Tuning a nanobody against a Synechococcus cAMP phosphodiesterase

The starting design is a 115-residue nanobody that rests all three of its CDR loops on a helical surface of its target, a cAMP phosphodiesterase from an unclassified Synechococcus. Nothing here is measured: structures and outcomes alike are computed predictions.

Target: MRKYFFSVALLANSLLFGSAPVLAQSAAGGTKPATANDINTYMTISIVTFCEARGQGISFDKSIPVALAGQASAVFQKHGGVVPGSSQPLTEEQFFKTSPFMLVGGAMKVCKDQVPADQQKKFEKAAAELKARSKK

Starting binder: EVQLVESGGGLVQTGDSLRLSCAASGSTSGIVLMAWFRQAPGKQRELVARVNILDSTDYADFAKVRFTISRDTAKQTVYLQMSSLRPEDTAVYYCAVSDVYLDYWGQGTQVTVSS

Folding the sequences together gives this model.
Amino acid sequence: MRKYFFSVALLANSLLFGSAPVLAQSAAGGTKPATANDINTYMTISIVTFCEARGQGISFDKSIPVALAGQASAVFQKHGGVVPGSSQPLTEEQFFKTSPFMLVGGAMKVCKDQVPADQQKKFEKAAAELKARSKK
Amino acid sequence: EVQLVESGGGLVQTGDSLRLSCAASGSTSGIVLMAWFRQAPGKQRELVARVNILDSTDYADFAKVRFTISRDTAKQTVYLQMSSLRPEDTAVYYCAVSDVYLDYWGQGTQVTVSS
């Protein structure tokens, strides 16, 4: 269950033991790059899953990886880590470093009361900084 | 890409009702939030109402009593039912939707409420 969180140790072990990160071993010829529609669908599922986990009393810290686990499986096993906007396939480390921000952004729109106040403020600050950069 | 087409606007009298519709098409699978905004002449665009994919709603103060937002997921359509219309409600009404990344806007539909 924690195989997606420990990127240094997981990188070494998951190449050998996990549901193989397709990046290192993809070649069986069955993967296709993810479309924007694919990623939108996976993220929507992750958002609703996060909202439900929080409503069931699962902590914020545990709800994030729980919600992203299915998306990670699809991104790496079905799509070889190849997503829109990236010239190179994602690693699991890159995916789990960046996807929580997008998940929290969706949760702010769908179940804001399930996002702890400190995490709401953290998200709003990060989003405002990103928006300020892009408007220049 | 998501495309939005509003309909249902027009010229009405004070006290009338109107129902606005917004049909979404294209890559709609990622939409998590749907909203109506309005912009009166010389004013900034303002939120009227919004609804998310869990059917949680939020209304501007001026709309809380007289307007209702709803959606039909089978038709990919969001509605704004407006009742007891007043001249102050005269504006272009815009449908908006959001996925996690982007906001998408319709062309707008004019609502004019005469005295």

Numbering runs sequentially along each chain, with no antibody scheme. The binder's V32, L33 and S98 gather around target K109, while its V32, N52, I53 and L54 cover target V110. Binder V100 and Y101 lie against target M102, and binder S29 hydrogen-bonds to target N37 and T41. Each trial alters the best design so far, the incumbent.

Trial 1. Would V32S with L33F make a stronger or weaker binder? Prediction: much weaker. Both original side chains touch target K109, and the valine also meets V110. The variant cannot be placed reliably. Lost nonpolar surface at 32 or crowding at 33 could be responsible.

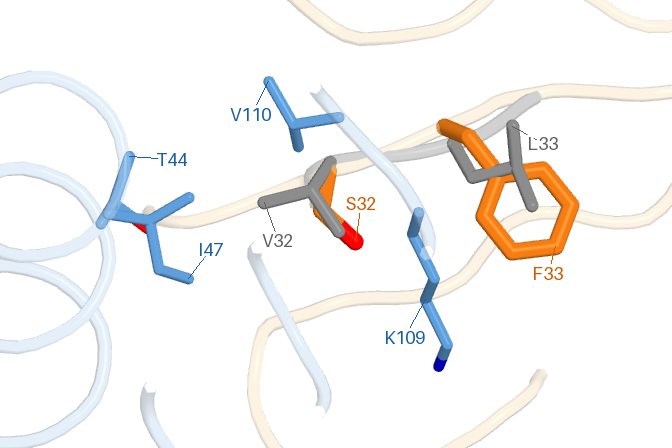
V32S and L33F are overlaid on the earlier pose, with old side chains gray, new ones orange, and target T44, I47, K109 and V110 blue. In every panel, a dashed line is a polar contact in that particular model; a bond that most other predictions lack is treated as absent in the text.

Trial 2. Could S56K weaken the interaction? Prediction: unlikely; it should strengthen it. This CDR2 serine has no consistent partner, whereas lysine reaches target D113 and forms a salt bridge. That charge pairing probably explains the gain, and S56K is carried forward.

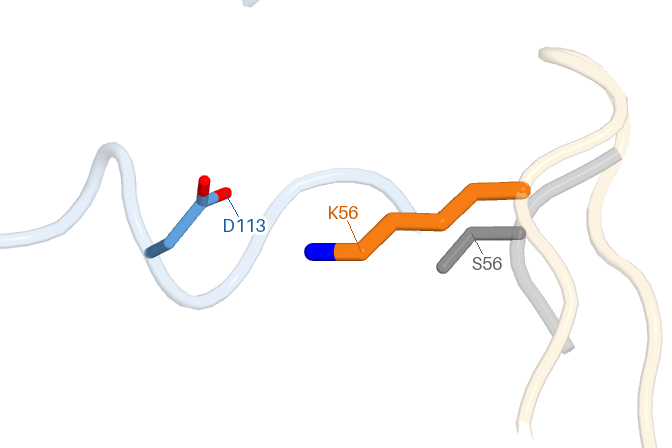
S56K is shown beside target D113.

Trial 3. Does the S98I, Y101R variant bind more tightly or more loosely than the incumbent? Prediction: far more loosely. These CDR3 residues originally lean on target K109 and M102, respectively, and the variant has no dependable placement. Arginine may suit the nonpolar methionine poorly, or isoleucine may crowd the loop.

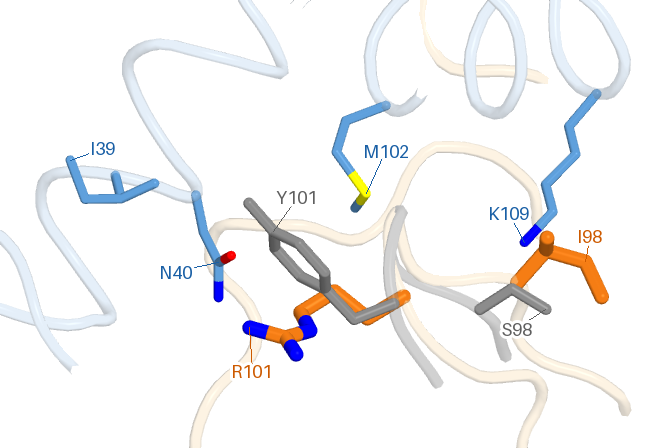
S98I and Y101R appear with target I39, N40, M102 and K109.

Trial 4. Do S29T, L54F, Y101F and L102R push affinity up or down? Prediction: sharply down. In the incumbent, L54 nestles against target V48, C51 and V110, and Y101 meets target M102. Binder S29 only grazes the surface, and L102 has no lasting contact. A rigid ring may fit badly at 54, but four substitutions and an uncertain pose leave the cause open.

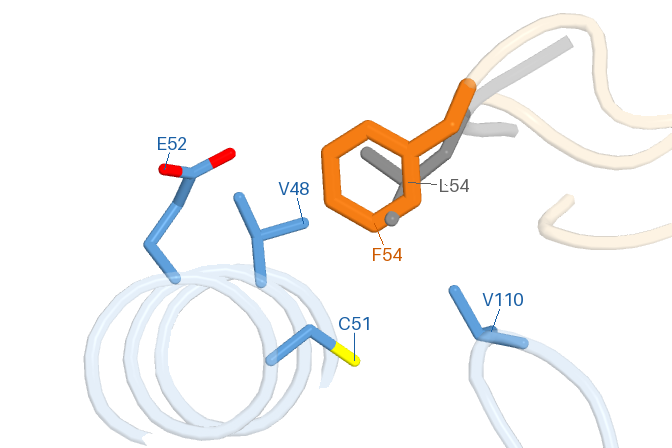
L54F is drawn among target V48, C51, E52 and V110.

Trial 5. With S27T, L33D, N52Y and L54W, is the binder stronger or weaker? Prediction: much weaker. Binder S27 has no regular partner, but L33 touches target K109, and the binder's N52 and L54 both meet target V110. No convincing complex emerges. Two large aromatics may overfill the CDR2 contact, while aspartate removes nonpolar surface at 33.

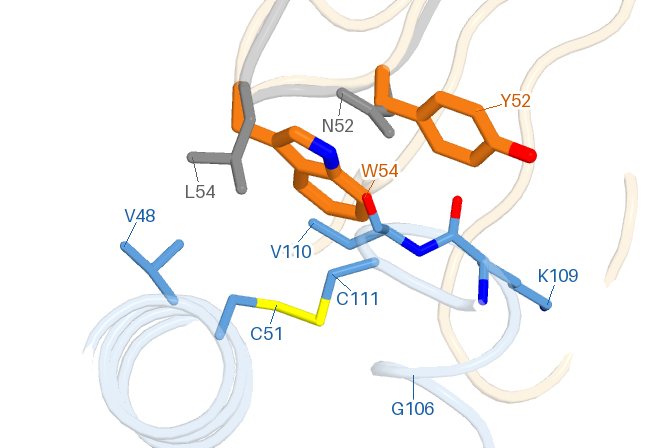
N52Y and L54W are overlaid on the earlier pose near target V48, C51, K109 and V110.

Trial 6. Could N52W with K56R weaken the interaction? Prediction: yes, severely. The incumbent's N52 hydrogen-bonds to the backbone of target V110, and its K56 pairs with target D113. The variant's position is unresolved. Since arginine keeps the charge, tryptophan's bulk is the likelier problem, though neither is tested alone.

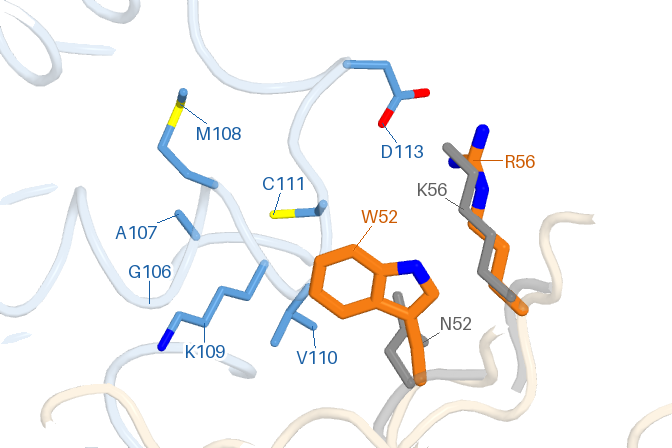
N52W and K56R are overlaid on the earlier pose near target K109, V110 and D113.

Trial 7. Does the G30K, Y101F variant hold the target more tightly or more loosely? Prediction: more loosely. Lysine rests on target N40, which glycine only skims, and phenylalanine adds target I39 and N40 to the M102 contact. Elsewhere, binder L54, S98 and V100 lose touch with target V48, K109 and M102, respectively. The local gains seem to cost the wider fit.

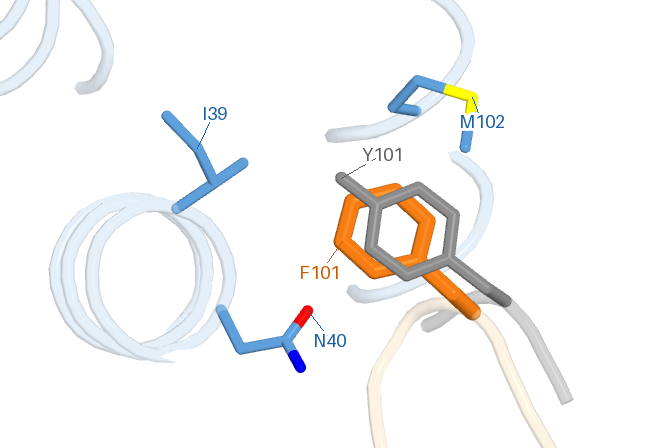
Y101F is shown with target I39, N40 and M102.

Trial 8. Do I53V and L54G move affinity up or down? Prediction: far down. Both original residues cover target V48 and V110, with the leucine also reaching C51. The variant finds no trustworthy pose. Shortening both side chains probably strips too much from this hydrophobic contact, and glycine may also loosen the loop.

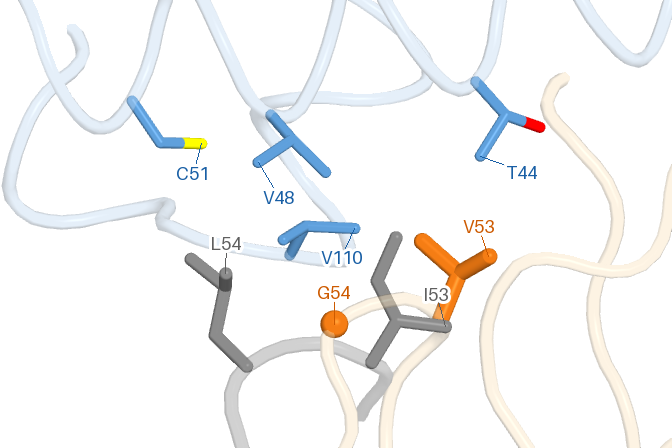
I53V and L54G appear with target T44, V48, C51 and V110.

Trial 9. Would Y101F alone give a stronger or weaker binder? Prediction: neither; it is comparable. Either ring touches target M102, suggesting that the hydroxyl is dispensable. Binder D103 gains a salt bridge to target K109 without evident benefit, and the incumbent stays. This result points to G30K as the liability in trial 7.

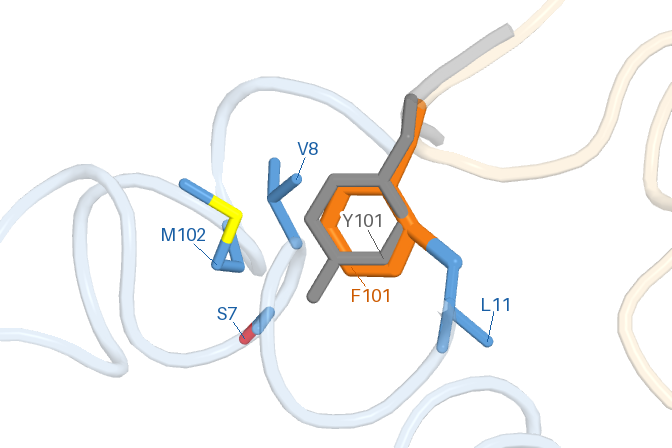
Y101F is shown with the old binder overlaid on the new pose, alongside target S7, V8, L11 and M102.

Trial 10. Could V32M with V100I weaken the interaction? Prediction: unlikely; it should stay similar. Methionine keeps target K109 and V110 and adds T44 and I47, while isoleucine extends from target M102 to M43 and I47. The contacts do not explain why this brings no gain, and neither substitution is kept.

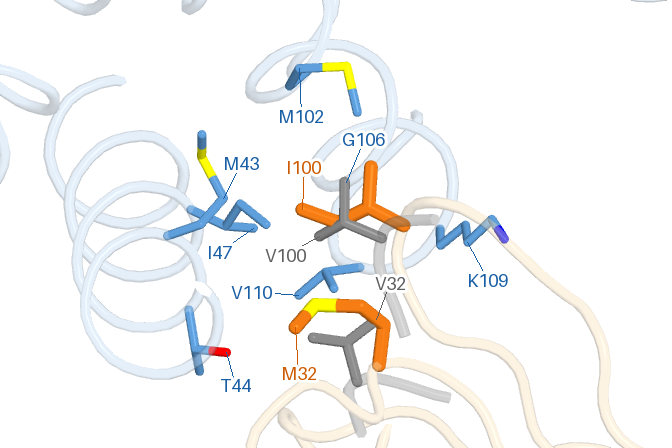
V32M and V100I are drawn with target M43, T44, I47, M102, K109 and V110.

Trial 11. Does L54V make binding tighter or looser? Prediction: looser. Valine still touches target V48 and V110 but falls short of C51. Both side chains are hydrophobic, so leucine's extra reach appears to matter.

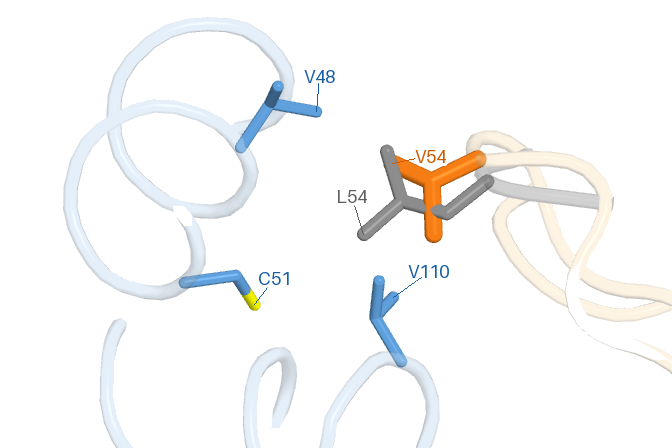
L54V is shown beside target V48, C51 and V110.

Trial 12. Do V32I, N52T, D58E and L102K send affinity up or down? Prediction: up. Isoleucine retains target K109 and V110 and adds I47 and G106. Threonine stays against target V110 without the backbone hydrogen bond, so that bond seems optional. Binder positions 58 and 102 have no stable contacts before or after, while binder D103 gains a salt bridge to target K109. Better nonpolar packing may help, but no substitution can take sole credit. All four enter the incumbent.

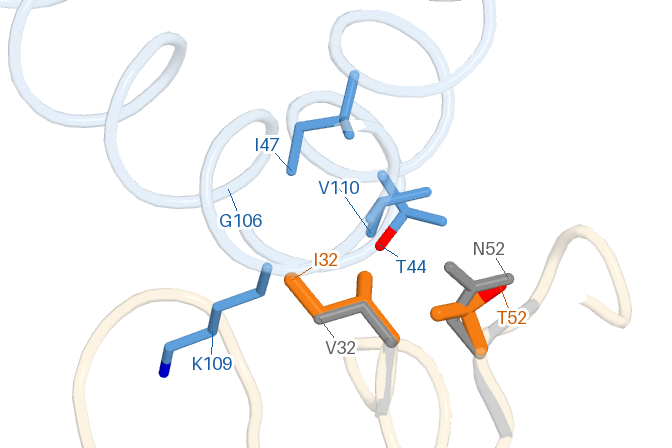
V32I and N52T appear with target T44, I47, G106, K109 and V110.

Trial 13. On this incumbent, would Y101F make the binder stronger or weaker? Prediction: neither; about the same. The ring keeps target M102 and picks up N40, and binder I32 now meets target T44. These additions apparently count for little, and tyrosine stays.

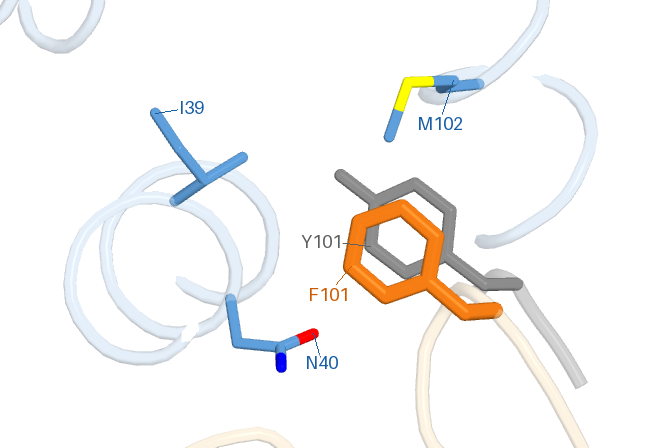
Y101F is drawn beside target I39, N40 and M102.

Trial 14. Could I31G with Y101F weaken the interaction? Prediction: unlikely; it should strengthen it. The binder shifts, and F101 touches target A36, I39 and N40 as well as M102. Binder S29 and the G30 backbone gain hydrogen bonds to target N40. Binder I32 trades target I47 and G106 for T44, and binder D99 loses its backbone hydrogen bond to target K109.

Position 31 has no persistent contact in either form, yet Y101F alone makes no real difference. Glycine may therefore act indirectly, letting CDR1 settle differently, perhaps in concert with the phenylalanine. Both substitutions are kept.

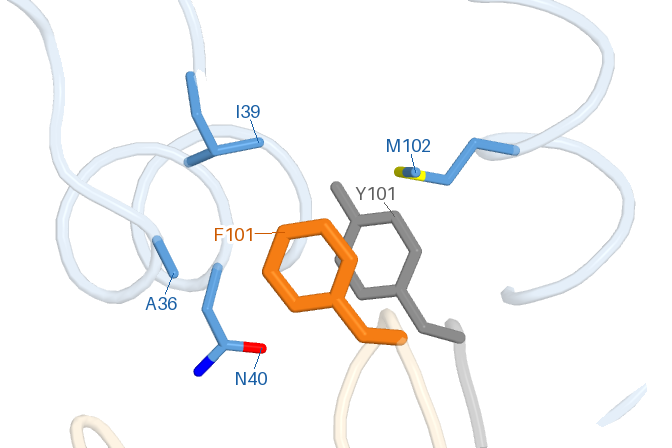
Y101F is shown among target A36, I39, N40 and M102.

Trial 15. Does the G30S, D99N variant bind more tightly or more loosely? Prediction: more tightly. Serine preserves the backbone hydrogen bond to target N40, while asparagine only brushes that residue, which aspartate rests against. Binder T28 gains contact with target A36 and N37, including a backbone hydrogen bond to the latter, as binder S29 gives up its bonds to target N37 and N40. This exchange does not clearly explain the gain. Both substitutions are carried forward.

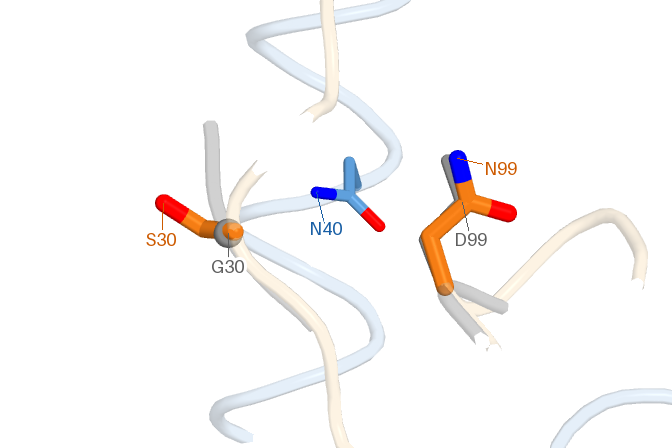
G30S and D99N appear beside target N40.

The best design overall carries G30S, I31G, V32I, N52T, S56K, D58E, D99N, Y101F and L102K. It is predicted to bind far better than the start, with a confidently modelled interface.

Final binder: EVQLVESGGGLVQTGDSLRLSCAASGSTSSGILMAWFRQAPGKQRELVARVTILDKTEYADFAKVRFTISRDTAKQTVYLQMSSLRPEDTAVYYCAVSNVFKDYWGQGTQVTVSS

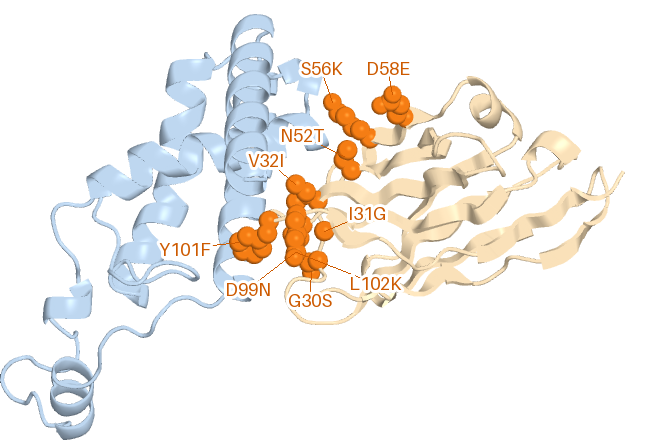
The final complex shows the target in pale blue and the binder in pale orange, with side chains that differ from the start as orange spheres.

The predictions favor aliphatic side chains at binder positions 32, 53 and 54 around target V110, especially a leucine at 54 that also reaches target V48 and C51. They favor a compact residue at 52, and a branched hydrophobic residue at 100 beside an aromatic ring at 101, covering target N40 and M102. Binder L33 and S98 flank target K109, which also pairs with binder D103 and accepts a hydrogen bond on its backbone from binder R50. Small residues at 30 and 31 go with backbone hydrogen bonds from CDR1 to target N37 and N40. Lysine at 56 helps when introduced, although its salt bridge is not among the final contacts.

The computed outcomes argue against shortening L54 or placing lysine at 30. More tentatively, because these substitutions come in groups, they disfavor aromatics at 52 or 54, serine at 32, phenylalanine or aspartate at 33, isoleucine at 98 and arginine at 101.